# Varying a nanobody against an MmcQ/YjbR family protein

The target is an MmcQ/YjbR family DNA-binding protein from Hyphomicrobiales.

Target sequence: MMAEAFRDIALSFAGTSEQPHFERTAFRVRRIYATVPPDGLSANLCLDPDGQDHFVSLRPDLFSKVPNKWGDRGWTRLALPSADPDVVMSALLHAWRLAAA

Starting nanobody, numbered sequentially along the chain: QVQLQESGGGLVQAGGSLRLSCAASGSVSSDYKAGWYRQAPGKEREFVAAIDDDGSTSYADSVKGRFTISRDNAKNTVYLQMNSLKPEDTAVYYCAVQFPRDPSRVYWGQGTQVTVSS

Modelled complex:
């Protein structure tokens, strides 16, 4: 998946806006739930620990825990080039639901 | 609960150097991501530099090779070394930090003025 396609999926969720965030692009509803670095080769998703365990177990080729306390709180890296849209949609929905609450 | 204090701004001639500091106090842990932003009159605030908790750095293209961000975790302080300053670097410079305990919250300093004269 290209970073542009990821962006389009994120913006399809109700109330989502796109904004700069340090060197990254961030997607926010009430809180930031996803960020993309300038190279567009990955995304970080703000999941909860249970959601993180689920996606990392389901697709360890795509999802990994962000290191240190960021990952301990549920931040999860998604590799974009090989990611299929249905997995991305599912993970983004989970992150968006947590951020919208 | 976190306070950020910038210092080191001032008036400098083109080609000169300044070193900005941002001291964090309050409920500070060393796992923060930090950055510098700047805002010139009548313009949007723009990203300048960032440093992750592991020391990895990123820079805006306009400052690459001239500015260096660094951190001293023992002092909870972030620095911006600004060399080869140009009049277009004139702006209010803001420190920003983000903690893993609340990743959506960004703490901002009040800003410090940097003025570069020819």

All structures and binding outcomes here are computational predictions, not measurements.

## 1. D53Y and A96F

The binder's D53, in CDR2, hydrogen-bonds to target N68, and A96, in CDR3, packs against target F22. Predicted binding is greatly impaired, so the starting design stays. No reliable pose emerges, but phenylalanine may be too bulky beside target F22.

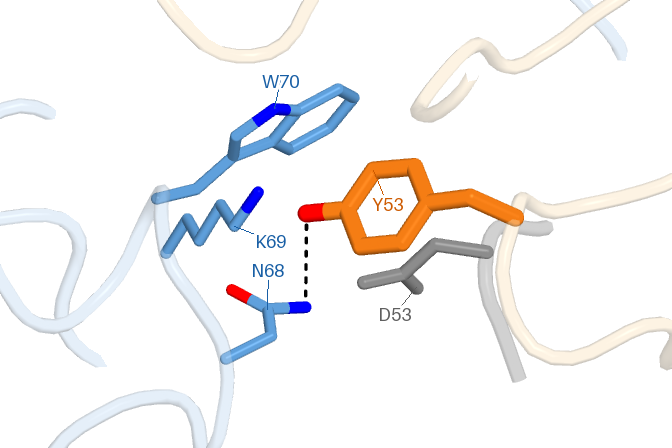
D53Y near target N68, K69 and W70, with the old side chain gray, the new one orange and target residues blue. Dashes in these pictures mark polar contacts in a single prediction; the description keeps to bonds found in a majority of the models.

## 2. D53V and Q98D

Binder D53 bonds to target N68, while Q98, in CDR3, hydrogen-bonds to target H21 and touches F22 and W70. Following these substitutions, the target is predicted to be bound better than by the starting design, and both are carried forward.

V53 rests against target N68, and D98 keeps the glutamine's contacts. Binder D31 trades its salt bridge with target K69 for a hydrogen bond to that residue's backbone. A short carboxylate may suit the histidine, though either substitution could supply the gain.

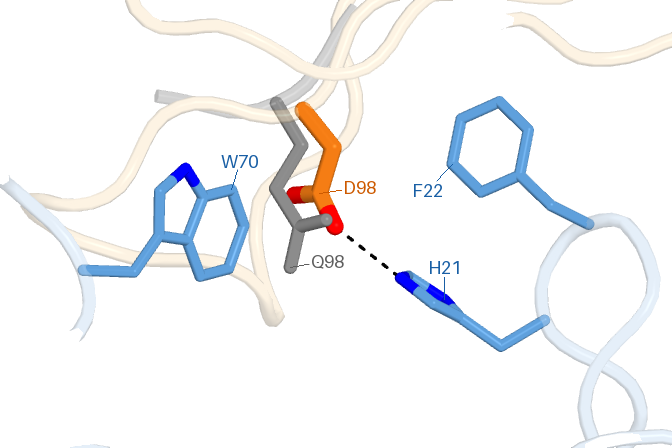
Q98D beside target H21, F22 and W70.

## 3. K33Y and A96K

Binder K33, in CDR1, forms a salt bridge with target E23 and lies near the like-charged R24. Both K33 and A96 touch target F22. This variant is likely to bind far less avidly than the best design so far and is discarded. Its pose is uncertain, but losing the salt bridge and burying a lysine could both be costly.

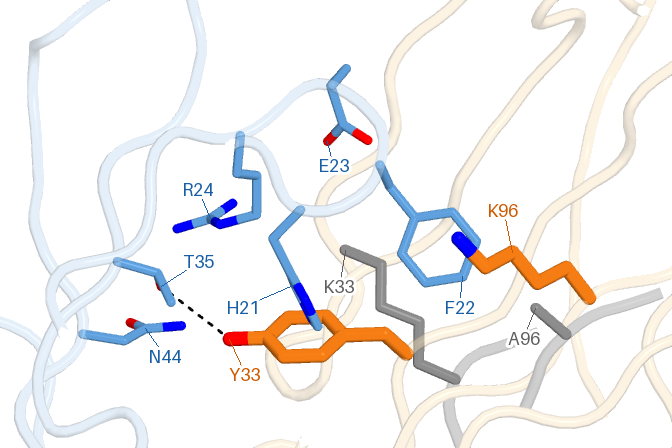
K33Y and A96K near target F22, E23 and R24.

## 4. K33H and G35I

Binder K33 pairs with target E23, and G35, also in CDR1, grazes target F22. Modelled binding is severely impaired, and neither substitution is kept. No dependable structure results. Histidine, shorter and mostly neutral, probably replaces the lysine poorly, while isoleucine may crowd target F22.

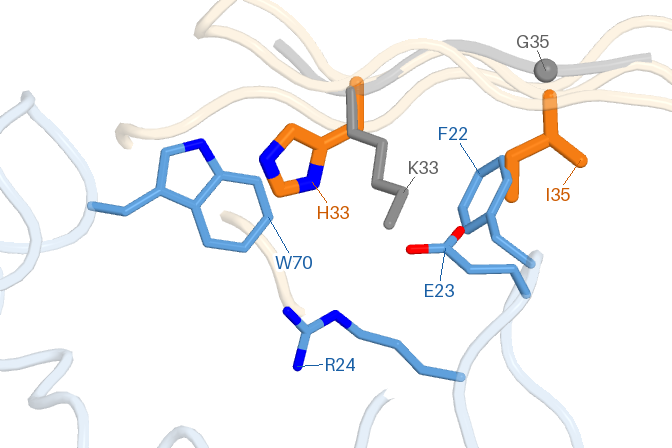
K33H and G35I, laid onto the earlier pose, near target F22, E23 and R24.

## 5. D31S and A50F

Binder D31, in CDR1, hydrogen-bonds to the backbone of target K69 and, through its own backbone, to target W70. A50, in CDR2, touches target F22. After these substitutions, the target is expected to be bound far worse, so both are dropped. The binder cannot be placed confidently, but a large ring may again take space that target F22 needs.

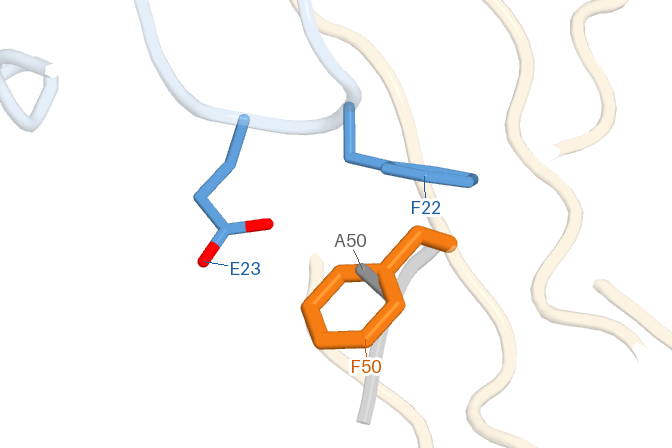
A50F beside target F22 and E23.

## 6. K33T and P100K

Binder K33 supplies the salt bridge to target E23, and P100, in CDR3, lies against target K69 and W70. The variant is likely to bind much less avidly and is set aside. Its geometry is unresolved, but it removes a positive charge near an acid and adds one near a lysine, both plausibly unfavorable.

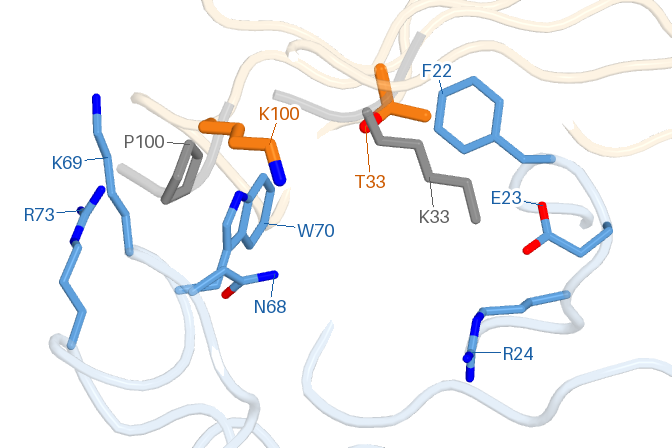
K33T and P100K with target F22, E23, K69 and W70.

## 7. D31G and P100K

Binder D31 and P100 both contact target K69 and W70. In predicted binding, this variant is heavily impaired, and it is not kept. There is no trustworthy pose to inspect, though adding glycine and removing proline could loosen both loops.

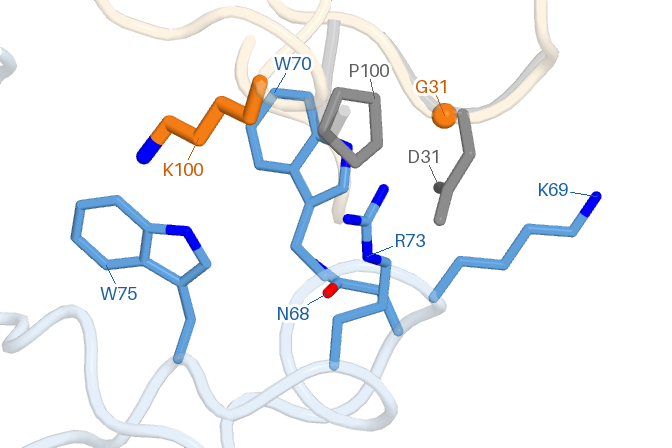
D31G and P100K near target K69, W70 and R73.

## 8. D31E and F99R

Binder D31 bonds to the backbone of target K69, while F99, in CDR3, brushes target W70. Following these substitutions, the target is predicted to be bound worse, and the best design so far stands.

E31 forms a salt bridge with target K69 in place of the bond to its backbone, and R99 makes no lasting contact. The charge pair may be a poor trade, or position 99 may need an aromatic ring.

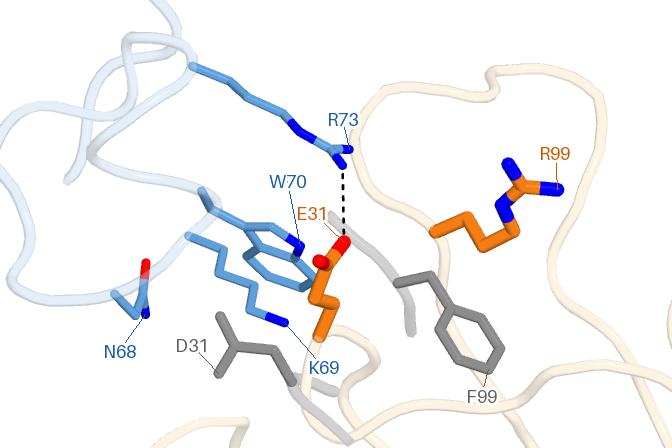
D31E and F99R near target K69, W70 and R73.

## 9. R101W and S104T

In the binder's CDR3, R101 skims target R73, while S104 touches target R31 and hydrogen-bonds to the backbone of I32. This variant is likely to bind far less avidly and is dropped. It yields no reliable pose, so contacts cannot explain the loss.

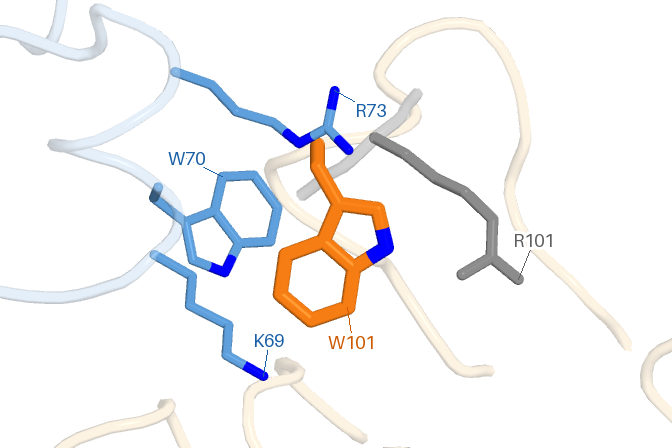
R101W, laid onto the earlier pose, near target K69, W70 and R73.

## 10. S29D and D31H

Binder S29, in CDR1, lightly touches target K69, whose backbone bonds to D31. Computed binding is greatly impaired, and neither substitution stays. The pose is uncertain, but an acid at 29 apparently cannot make up for removing the one at 31.

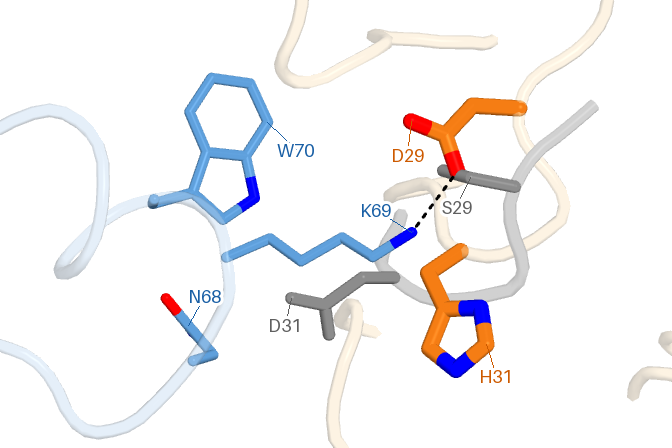
S29D and D31H near target N68, K69 and W70.

## 11. G35S and S58R

Binder G35 just reaches target F22, and S58, in CDR2, rests against target E23. With these substitutions, the target is expected to be bound far worse, so they are discarded. No convincing complex emerges. Arginine could in principle pair with target E23, but added bulk at either position may outweigh that attraction.

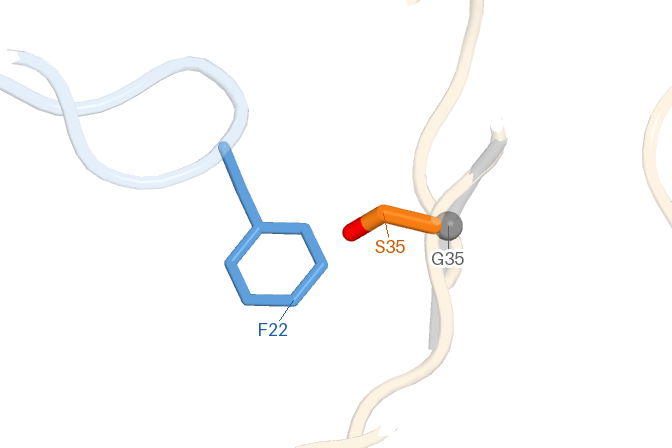
G35S, laid onto the earlier pose, beside target F22.

## 12. F99W and D102N

In the binder's CDR3, F99 grazes target W70, and D102 has no stable target contact. This variant is likely to bind far more avidly than the best design so far, and both substitutions are carried forward.

W99 still only grazes target W70. N102, however, packs against target C46 and R73 and hydrogen-bonds to the backbones of L47 and R73. Binder R101 gains a backbone hydrogen bond to target W75, and S29 and D31 gain packing while V53 and P103 lose some.

Unlike aspartate, asparagine is neutral and can donate side-chain hydrogen bonds, which may let the loop settle against the target's backbone. Tryptophan could also help shape the loop, and no variant separates the two effects.

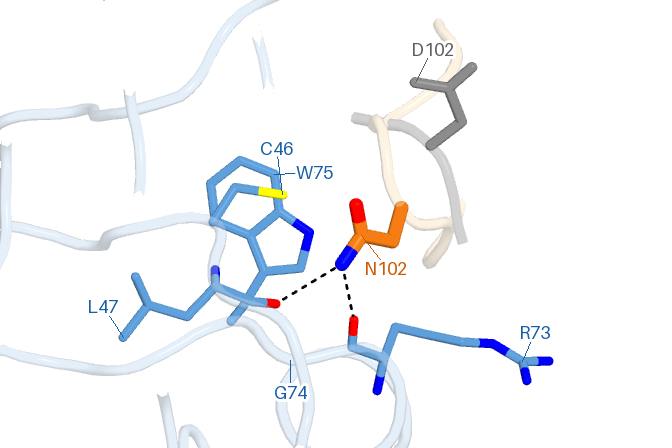
D102N, with the old binder laid onto the new pose, near target C46, L47, R73 and W75.

## 13. D31Y and R101L

Binder D31 now contacts target N68, K69 and W70, and the backbone of R101 bonds to target W75. Predicted binding is severely impaired, so neither substitution is kept. The complex is unresolved, but tyrosine may not fit where the short aspartate sits.

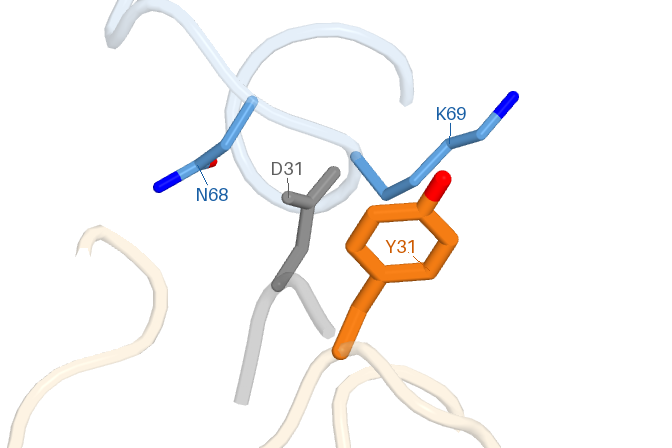
D31Y beside target N68 and K69.

## 14. V28Y and D98L

Binder V28, in CDR1, has no persistent target contact, while D98 hydrogen-bonds to target H21. Following these substitutions, the target is predicted to be bound far worse, and both are dropped.

Y28 finds no steady partner. L98 packs against target H21, F22 and W70 without the hydrogen bond, and binder R101 and N102 lose their bonds to target W75 and L47, respectively. Despite its aromatic neighbors, position 98 seems to need polarity.

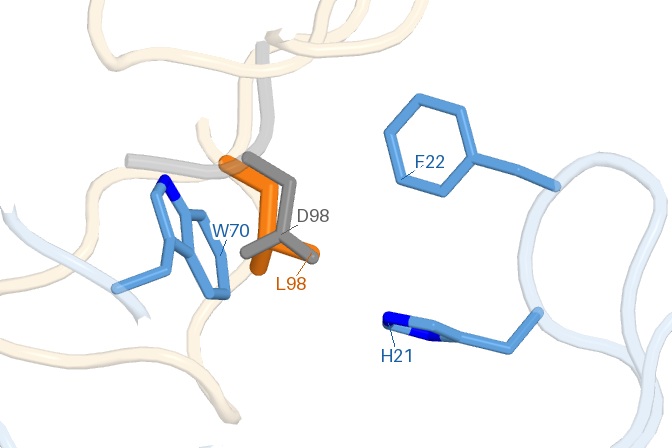
D98L beside target H21, F22 and W70.

## 15. S58N and P100L

Binder S58 touches target E23, and P100 touches target K69 and W70. The variant is likely to bind much less avidly and is set aside.

N58 keeps its contact, and L100 adds packing and a backbone hydrogen bond to target R73. Binder D31, however, swaps its bond to the backbone of target K69 for a salt bridge, and CDR1 loses packing. Proline may hold a shape that lets both loops engage together.

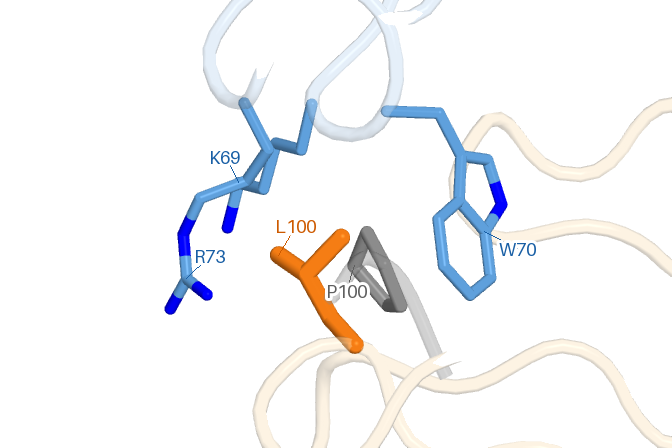
P100L beside target K69, W70 and R73.

## 16. D98Q and P103L

Binder D98, which bonds to target H21, reverts to glutamine, and P103, in CDR3, rests on target R31. Modelled binding is greatly impaired, and neither substitution stays.

Q98 keeps the same partners and L103 adds target W75, but CDR1 loses contacts with target N68 and K69. This fits a preference for aspartate at 98, although losing the proline could matter as much.

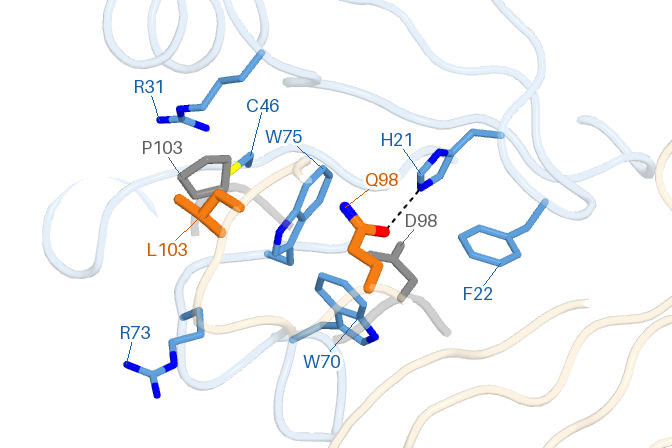
D98Q and P103L with target H21, F22, R31 and W75.

## 17. S29K and Y32Q

In the binder's CDR1, S29 lies against target K69, and Y32 brushes target W70. After these substitutions, the target is expected to be bound far worse, so both are discarded. No dependable pose results, but the two lysines may repel, and the tyrosine may have supported the loop.

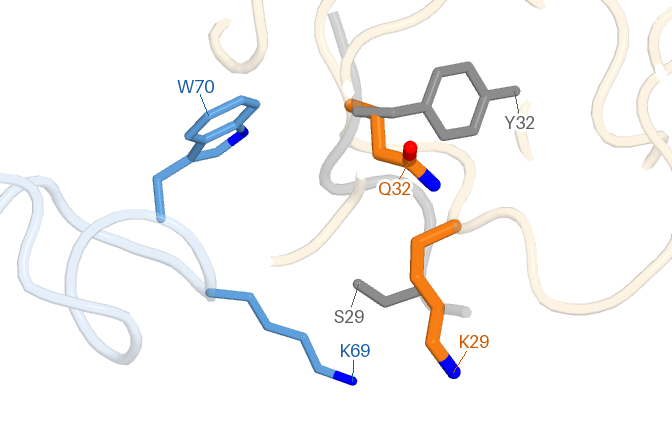
S29K and Y32Q, laid onto the earlier pose, near target K69 and W70.

## 18. S29F and S104R

Binder S29 touches target K69, and S104 now touches target W70. This variant is likely to bind far less avidly and is not kept.

F29 has no stable contact, R104 lies against target W75, and binder D31 and P100 lose contacts with target K69. Larger side chains probably displace the loops.

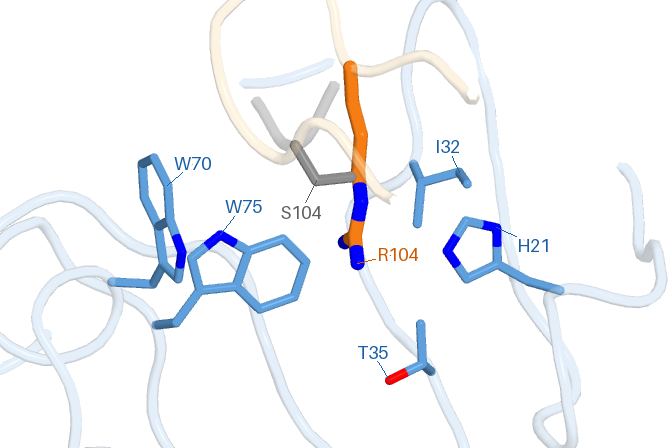
S104R near target I32, W70 and W75.

## 19. Y32R and P103G

Binder Y32 skims target W70, and P103 packs against target R31. Predicted binding is impaired, and the best design so far stands.

R32 packs against target W70, but G103 makes only glancing contacts. Binder D31 again trades its bond to the backbone of target K69 for a salt bridge, and R101 approaches the like-charged target R73. A more flexible CDR3 may underlie these shifts.

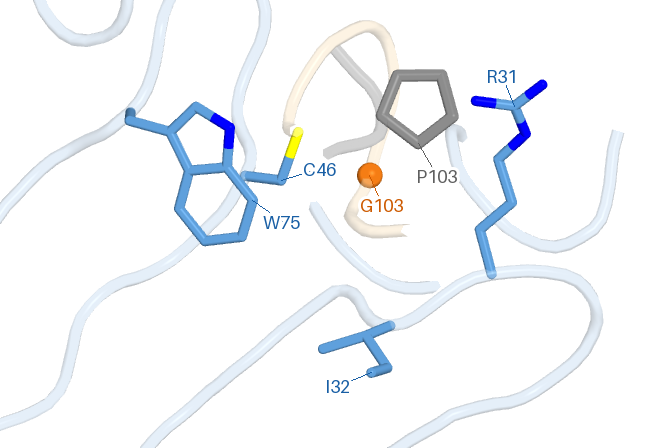
P103G near target R31, I32, C46 and W75.

## What this target wants from a binder

The best design overall carries D53V, Q98D, F99W and D102N. It is predicted to bind far better than the start, with moderate confidence in the modelled interface.

Final sequence: QVQLQESGGGLVQAGGSLRLSCAASGSVSSDYKAGWYRQAPGKEREFVAAIDVDGSTSYADSVKGRFTISRDNAKNTVYLQMNSLKPEDTAVYYCAVDWPRNPSRVYWGQGTQVTVSS

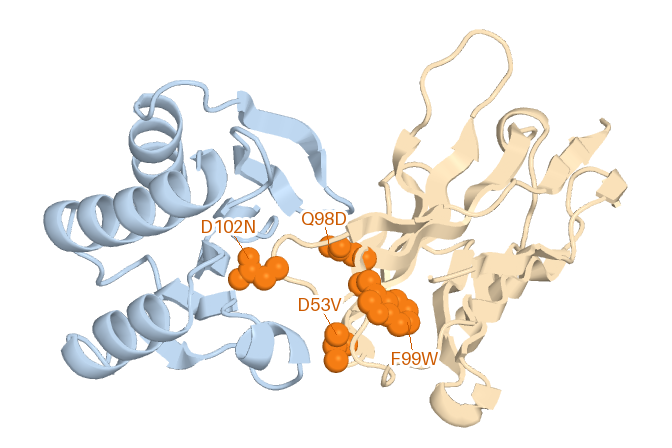
The final complex, with the target pale blue, the binder pale orange and side chains that differ from the start as orange spheres.

Because substitutions come in pairs, preferences at single positions are inferences. Around target F22, the predictions favor keeping the binder's small G35, A50 and A96, alongside the framework aromatics Y37 and F47. They also favor lysine at 33 for target E23 and aspartate at 98 for target H21.

Along target N68, K69 and W70, they favor a small serine at 29, aspartate at 31 and proline at 100. Further along CDR3, they favor a neutral amide at 102 that bonds to the target's backbone, together with tryptophan at 99, proline at 103 and serine at 104.

The predictions argue against crowding target F22, placing lysines near target K69 and replacing the CDR3 prolines. They also disfavor variants that gain a salt bridge to target K69 at the expense of the hydrogen bond to its backbone.